Our target is a protein of the invasion associated locus B family, from Methylocystis. The site is the exposed edge of a beta sheet, with a helix on one side and more strands and loops on the other.

Here is the target: MPRRHCPADVQVIVTFTKIPASPNAVIQIIAPLDTFLLEGARMKVDQDEIGKLPFFKCAPIGCAAEGPISDDVISKLLTGRNIIITIYIRPGEGLRHVLSLDGFADGYKALK

And here is our starting design, a 64-residue minibinder: EEEEEFREIFEIFLEILRSLPESFSGSSSREFRVKFGGFEIEVFVLYEKKNGDANFLAILKIKV

Co-folded model of the target and the binder:
Amino acid sequence: MPRRHCPADVQVIVTFTKIPASPNAVIQIIAPLDTFLLEGARMKVDQDEIGKLPFFKCAPIGCAAEGPISDDVISKLLTGRNIIITIYIRPGEGLRHVLSLDGFADGYKALK
Amino acid sequence: EEEEEFREIFEIFLEILRSLPESFSGSSSREFRVKFGGFEIEVFVLYEKKNGDANFLAILKIKV
């Protein structure tokens, strides 16, 4: 779509990358360009706080936060119902984004 | 090698996003492959739109 620069209705994008040479996976979060970066992106699986990711780069599509995730976090994702991503618009002023994990386990296992 | 893979993940995801529709209705899942920099990447995408909010969740595997 050469006349569009980014999807108008996309708020948050979460990616999980399986690395063949590494026992861990990498999570990335893409947030809107107007995100307050210094708080990072906070993550929960259902009620479990699983961490915070620092933002490191911005591009026209959004700003990226990235970090490794452990086998424990992966296990929670495989059995969890939602991943909740908190993105900040101002210091201390976070917006929660709830992403369904329905189908995550199937997709994670299918990509070997 | 590993440093290149980590640094390129963001760029790979940007190329994937450019190839997807700007928005979907409801929820769906897709599995596909993308070629980037001589690598093949398997992608599984979960997309959900609720109450005006649209979010992507994607799982990527880099094939060596």

The binder's third strand pairs, backbone to backbone, with the target from Asp9 to Lys18. Its helix lies across the target's sheet, and its second strand meets the target's helix. Every structure and outcome that follows is computed, and none has been measured in an experiment. We compare each candidate with the best so far, which we'll call the working design.

## Candidate 1: D53K

We begin in the binder's third strand, where Asp53 rests against target Gln11. The predicted consequence of D53K is stronger binding, so we carry it forward.

Lysine keeps the same partner, and contacts along the binder's helix shift a little. Removing a negative charge near target Asp9 may help, although Lys53 forms no salt bridge with it.

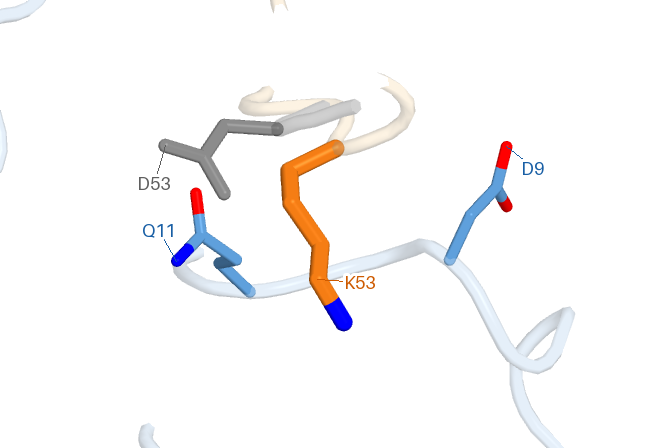
D53K, with the old side chain in gray, the new one in orange, and target Asp9 and Gln11 in blue. In every panel, a dashed line is a polar contact in that particular model; the text goes by what most predictions agree on, which may be fewer bonds.

## Candidate 2: F44L

Phe44, in the binder's second strand, lies against target Gly107 and Leu111. For this binder, F44L is predicted to hinder binding severely, and we keep phenylalanine.

The complex cannot be modelled with confidence, so we have no new contacts to read. Glycine leaves an open patch on a helix, and a broad ring may cover it better than leucine can.

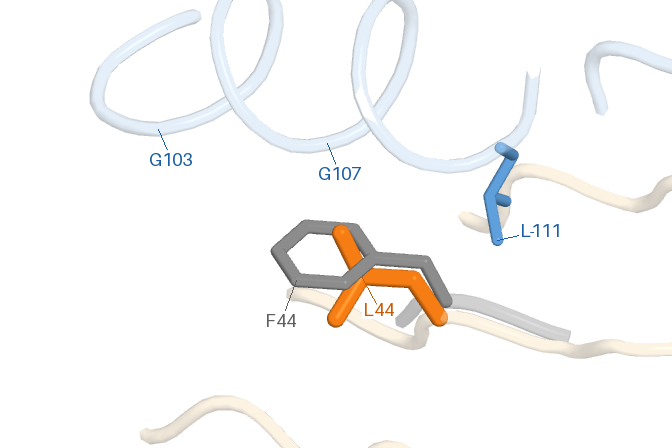
F44L beside target Gly103, Gly107 and Leu111.

## Candidate 3: E2R+F56I

Glu2, in the binder's helix, has no lasting contact with the target. Phe56, in its third strand, touches target Val10 and Ile13 and shares backbone hydrogen bonds with Val12 and Val14. E2R+F56I is likely an improvement, by prediction, and both mutations join the working design.

Arg2 also finds no steady partner, while Ile56 keeps the old contacts. Isoleucine's branched side chain favors strands and may steady the pairing, but we cannot credit either mutation alone.

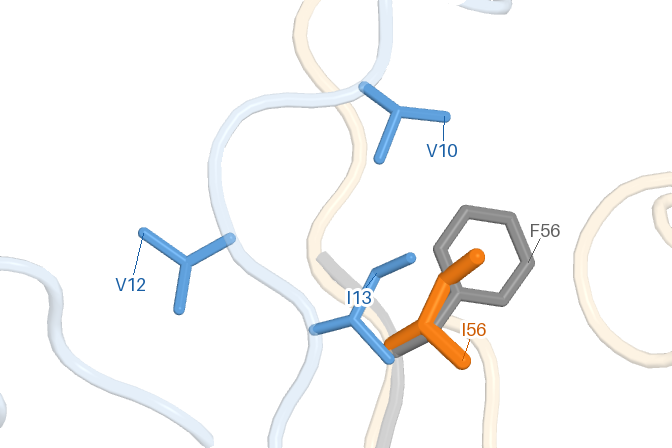
F56I beside target Val10, Val12 and Ile13.

## Candidate 4: E48P+L60Q

The binder's second-strand Glu48 hydrogen-bonds to the backbone of target Ser100. Its third-strand Leu60 covers target Thr15 and Thr17 and pairs with Phe16 and Lys18. Carrying E48P+L60Q, the binder falls far below the working design in predicted binding, so we drop both.

Pro48 loses the hydrogen bond, while Gln60 keeps its partners and adds one to target Thr17. Proline may distort the strand, or glutamine may be a poor substitute for nonpolar packing, or both.

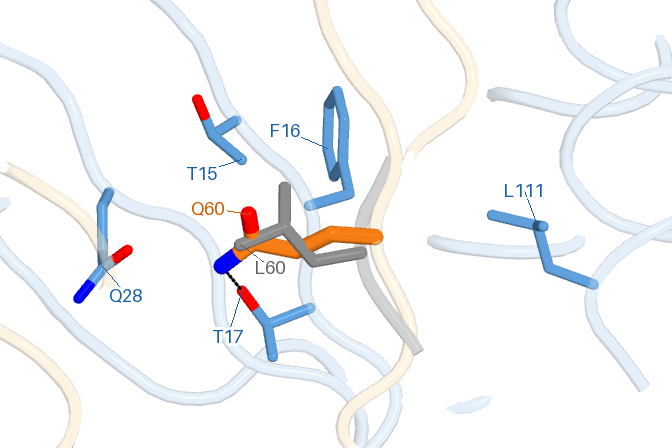
L60Q among target Thr15, Phe16 and Thr17.

## Candidate 5: L20A

Leu20 sits in a binder loop and only grazes target Val10. The computed consequence of L20A is essentially preserved binding, and the working design stays as it is.

Alanine just brushes target Cys6. This peripheral side chain probably contributes little in either form.

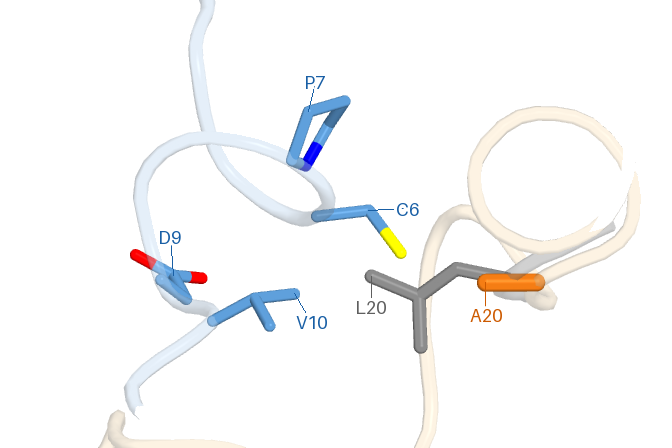
L20A near target Cys6, Pro7, Asp9 and Val10.

## Candidate 6: K61E

Lys61, late in the binder's third strand, touches target Leu111 and Lys112 and hydrogen-bonds to the latter's backbone. For this binder, K61E greatly helps predicted binding, and we adopt it.

Glu61 keeps those contacts and adds a salt bridge to target Lys18. We have replaced a positive charge between target lysines with a negative one, which plausibly turns repulsion into attraction. Farther away, binder Glu3 gains a salt bridge to target Lys57.

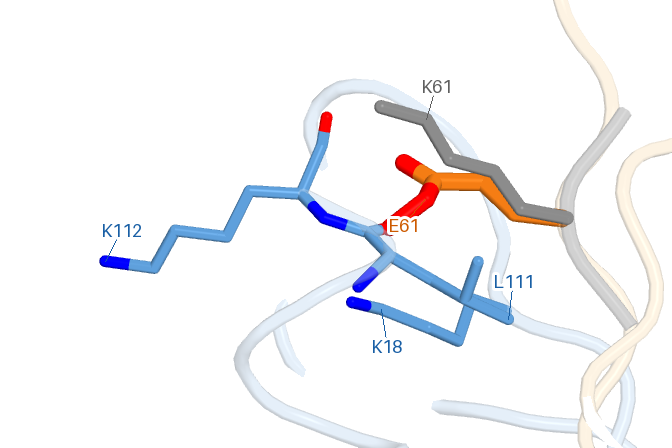
K61E with target Lys18, Leu111 and Lys112.

## Candidate 7: E5I+F13Q

In the binder's helix, Glu5 has no steady partner, and Phe13 leans on target Ile13. E5I+F13Q is expected to be a major setback, so neither mutation stays.

Ile5 skims target Thr17 and Ile19. Gln13 leaves target Ile13, touches Ile30, and hydrogen-bonds to Thr15 and Gln28. Those bonds may not repay the loss of the ring, though this pair alone cannot tell us which mutation is responsible.

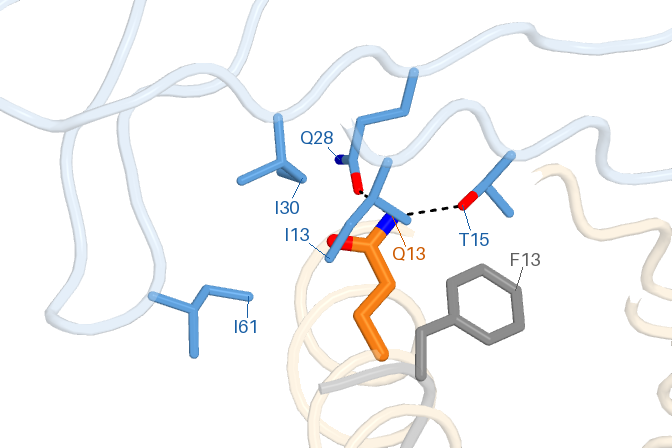
F13Q, with the old binder laid onto the new pose, near target Ile13, Thr15, Gln28 and Ile30.

## Candidate 8: K63S

Lys63, at the end of the binder's third strand, makes only glancing contact with target Lys112. With K63S, the binder underperforms the working design by a wide margin in modelled binding, and lysine stays.

Serine has no lasting contact, and the distant bridge from binder Glu3 to target Lys57 disappears. The local contacts don't explain so large a loss.

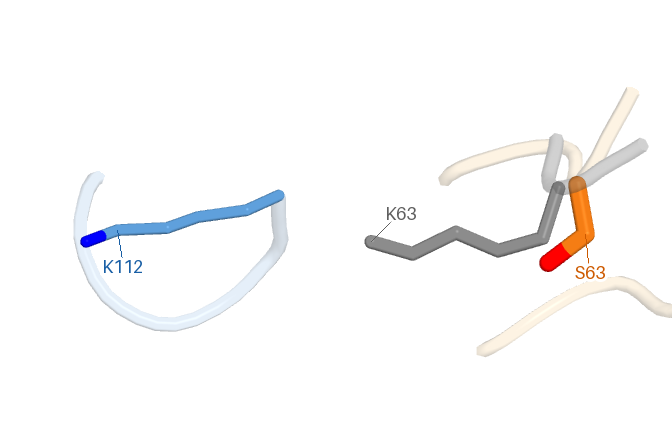
K63S beside target Lys112.

## Candidate 9: L57I

Leu57, midway along the binder's third strand, nestles against target Val14, Phe16 and Phe104. The predicted consequence of L57I is much weaker binding, so we retain leucine.

Isoleucine still reaches both rings but trades target Val14 for Leu99, and binder Asn55 loses its hydrogen bond to the backbone of target Val12. These side chains are the same size, so the pocket appears sensitive to where they branch.

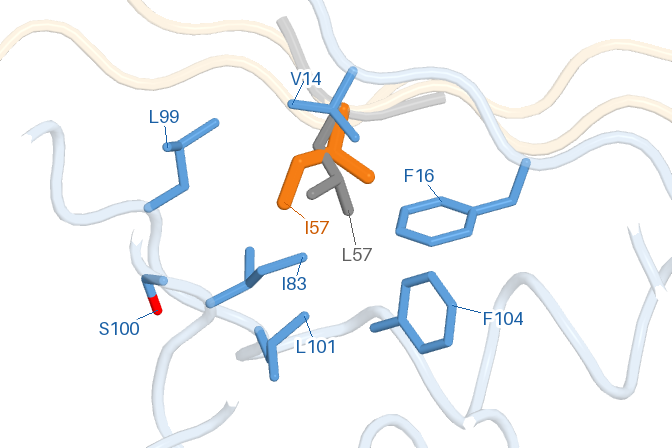
L57I among target Val14, Phe16, Leu99 and Phe104.

## Candidate 10: A58V+L60E

In the same binder strand, Ala58 pairs with target Val14 and Phe16, and Leu60 lies over target Thr15 and Thr17. For this binder, A58V+L60E sharply hinders computed binding, and we set it aside.

The backbone pairing survives. Val58 now touches target Thr15, and Glu60 hydrogen-bonds to Thr17, but binder Phe10 loses target Thr15 and Ile30. Valine may crowd the binder's helix, and partly burying glutamate may be costly. We can't separate the two.

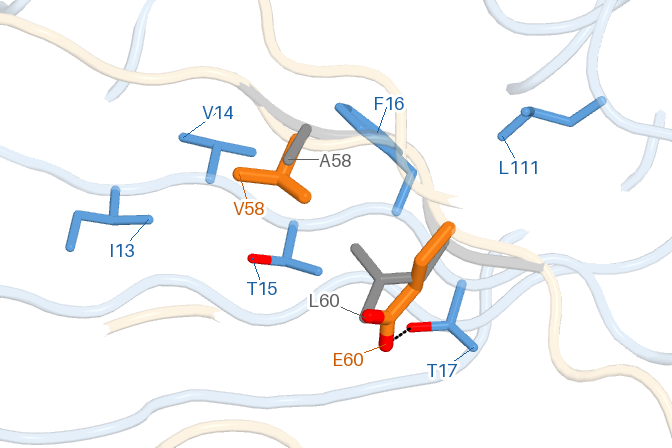
A58V+L60E along target Val14, Thr15, Phe16 and Thr17.

## Candidate 11: F6L+L57I

Phe6, in the binder's helix, lightly brushes target Thr17, while binder Leu57 sits against target Val14, Phe16 and Phe104. F6L+L57I is likely a large setback in predicted binding, and we take neither.

Leu6 reaches target Phe56, and Ile57 again exchanges target Val14 for Leu99. Since L57I fares very poorly alone, it could account for this result, and F6L does not rescue it.

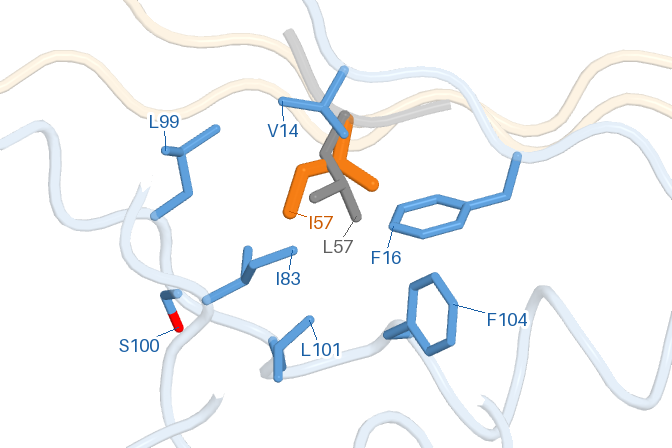
L57I in this candidate, with target Val14, Phe16, Leu99 and Phe104.

## Candidate 12: I9L

In the working design, the helix residue Ile9 has no persistent target contact. The binder carrying I9L trails that design in predicted binding, so isoleucine remains.

Leucine finds no steady partner either, but binder Phe10 and Leu60 lose target Thr15, and binder Leu57 loses target Val14. The effect may be indirect, through how the helix settles.

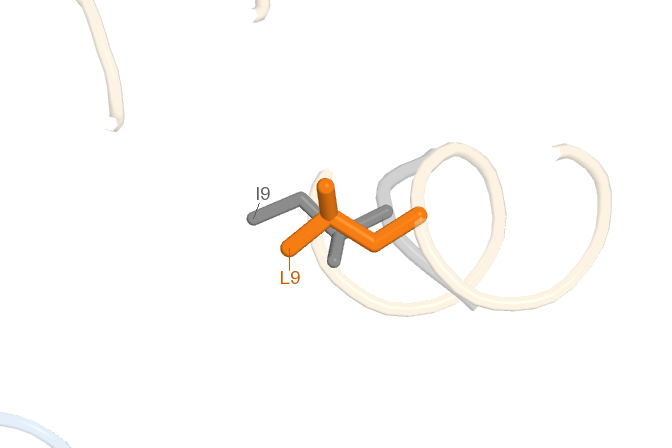
I9L, with no target residue close enough to be drawn.

## Candidate 13: A54L

Ala54, early in the binder's third strand, makes backbone hydrogen bonds with target Asp9 and Gln11. The modelled consequence of A54L is weakened binding, and we keep alanine.

Leucine preserves those bonds and adds packing against target Asp9 and Val10, yet neighboring binder Asn55 loses its hydrogen bond to target Gln11. The extra bulk may nudge this end of the strand out of position.

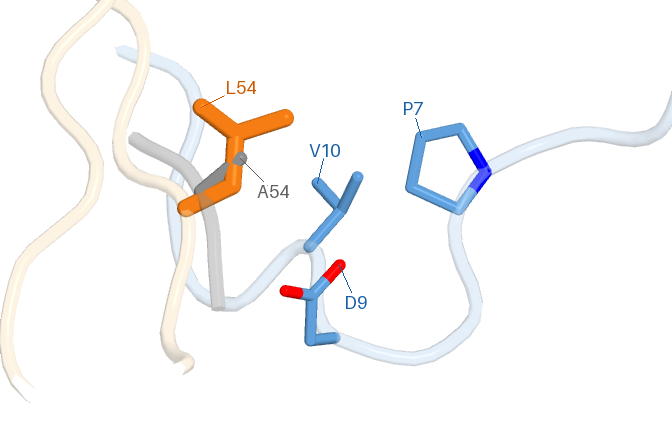
A54L near target Pro7, Asp9 and Val10.

## Candidate 14: F44N

We return to binder Phe44, over target Gly107 and Leu111. For this binder, F44N is expected to hinder binding greatly, so the ring stays.

Asparagine touches target Gly107 but no longer reaches Leu111. Since nonpolar leucine also does badly here, the position seems to need phenylalanine's size and flat shape as well as its hydrophobicity.

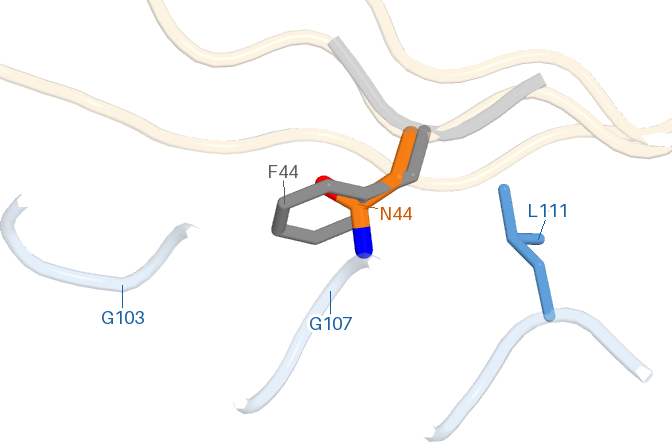
F44N beside target Gly103, Gly107 and Leu111.

## Candidate 15: F13Q

Now binder Phe13, the helix residue resting on target Ile13, changes by itself. F13Q is a predicted setback, and we leave it behind.

Glutamine touches target Ile13 and Ile30 and hydrogen-bonds to Thr15, but a polar amide probably suits this largely nonpolar surface less well than a ring. The loss is larger with E5I+F13Q, suggesting that E5I adds a cost in that pairing.

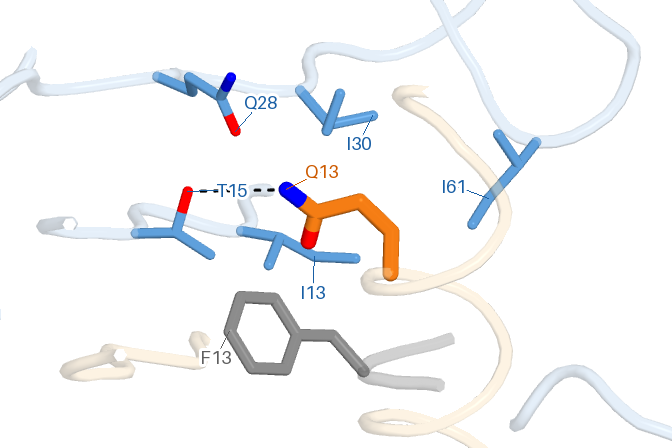
F13Q, with the old binder laid onto the new pose, beside target Ile13, Thr15 and Ile30.

## Candidate 16: F44N+A58V

Binder Phe44 covers target Gly107 and Leu111, and binder Ala58 pairs with target Val14 and Phe16. Carrying F44N+A58V, the binder falls far short of the working design in computed binding, and neither mutation is kept.

No reliable arrangement of the complex emerges. F44N alone is enough for a large loss, so we learn little about A58V.

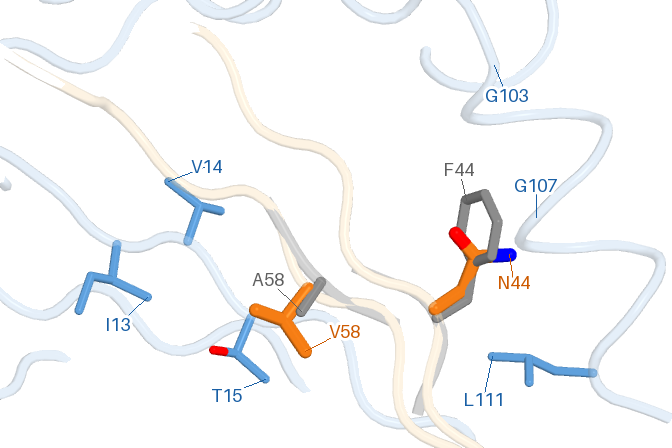
F44N+A58V with target Ile13, Val14, Thr15, Gly107 and Leu111.

## The resulting design

Our best design overall carries E2R+D53K+F56I+K61E. It is predicted to bind far better than the starting design, and its interface is modelled with confidence.

Here is its sequence: EREEEFREIFEIFLEILRSLPESFSGSSSREFRVKFGGFEIEVFVLYEKKNGKANILAILEIKV

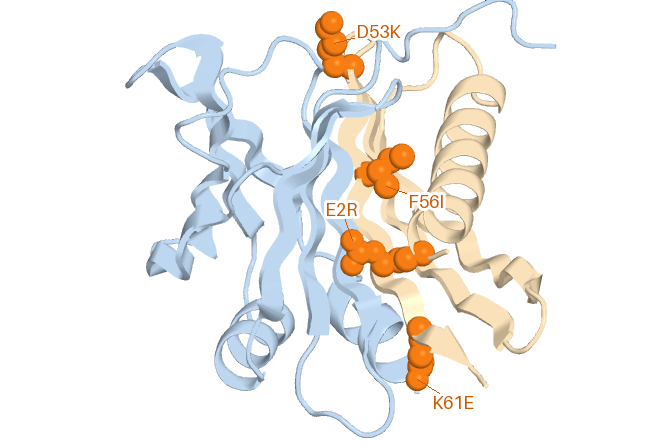
The whole final complex, with the target in pale blue, the binder in pale orange, and side chains that differ from the start as orange spheres.

So what does this target want? The predictions favor a binder strand, from Ala54 to Leu60, that pairs with the edge of its sheet. Toward the target's helix, they favor closely fitting nonpolar side chains: binder Leu57 against target Val14, Phe16 and Phe104, and binder Phe44 over target Gly107 and Leu111. Binder Leu46 and Ile59 extend that patch, though neither is varied here. On the other face, binder Phe10 and Phe13 cover the sheet, with the ring preferred to glutamine at position 13.

At the ends of the strand, the predictions favor complementary charge, most clearly binder Glu61 beside target Lys18, and more tentatively binder Lys53 near target Asp9. They also favor keeping the binder's Ile9 and Lys63, for reasons the contacts leave unclear, and they support Arg2 and Ile56 only as a pair.

In the binder, they argue against shrinking Phe44, moving the branch of Leu57, or adding bulk at Ala54. Polar residues at 60, valine at 58 and proline at 48 are suspect too, though seen only in combinations. On this surface, the predictions tend to favor keeping a good nonpolar fit over trading it for a new hydrogen bond.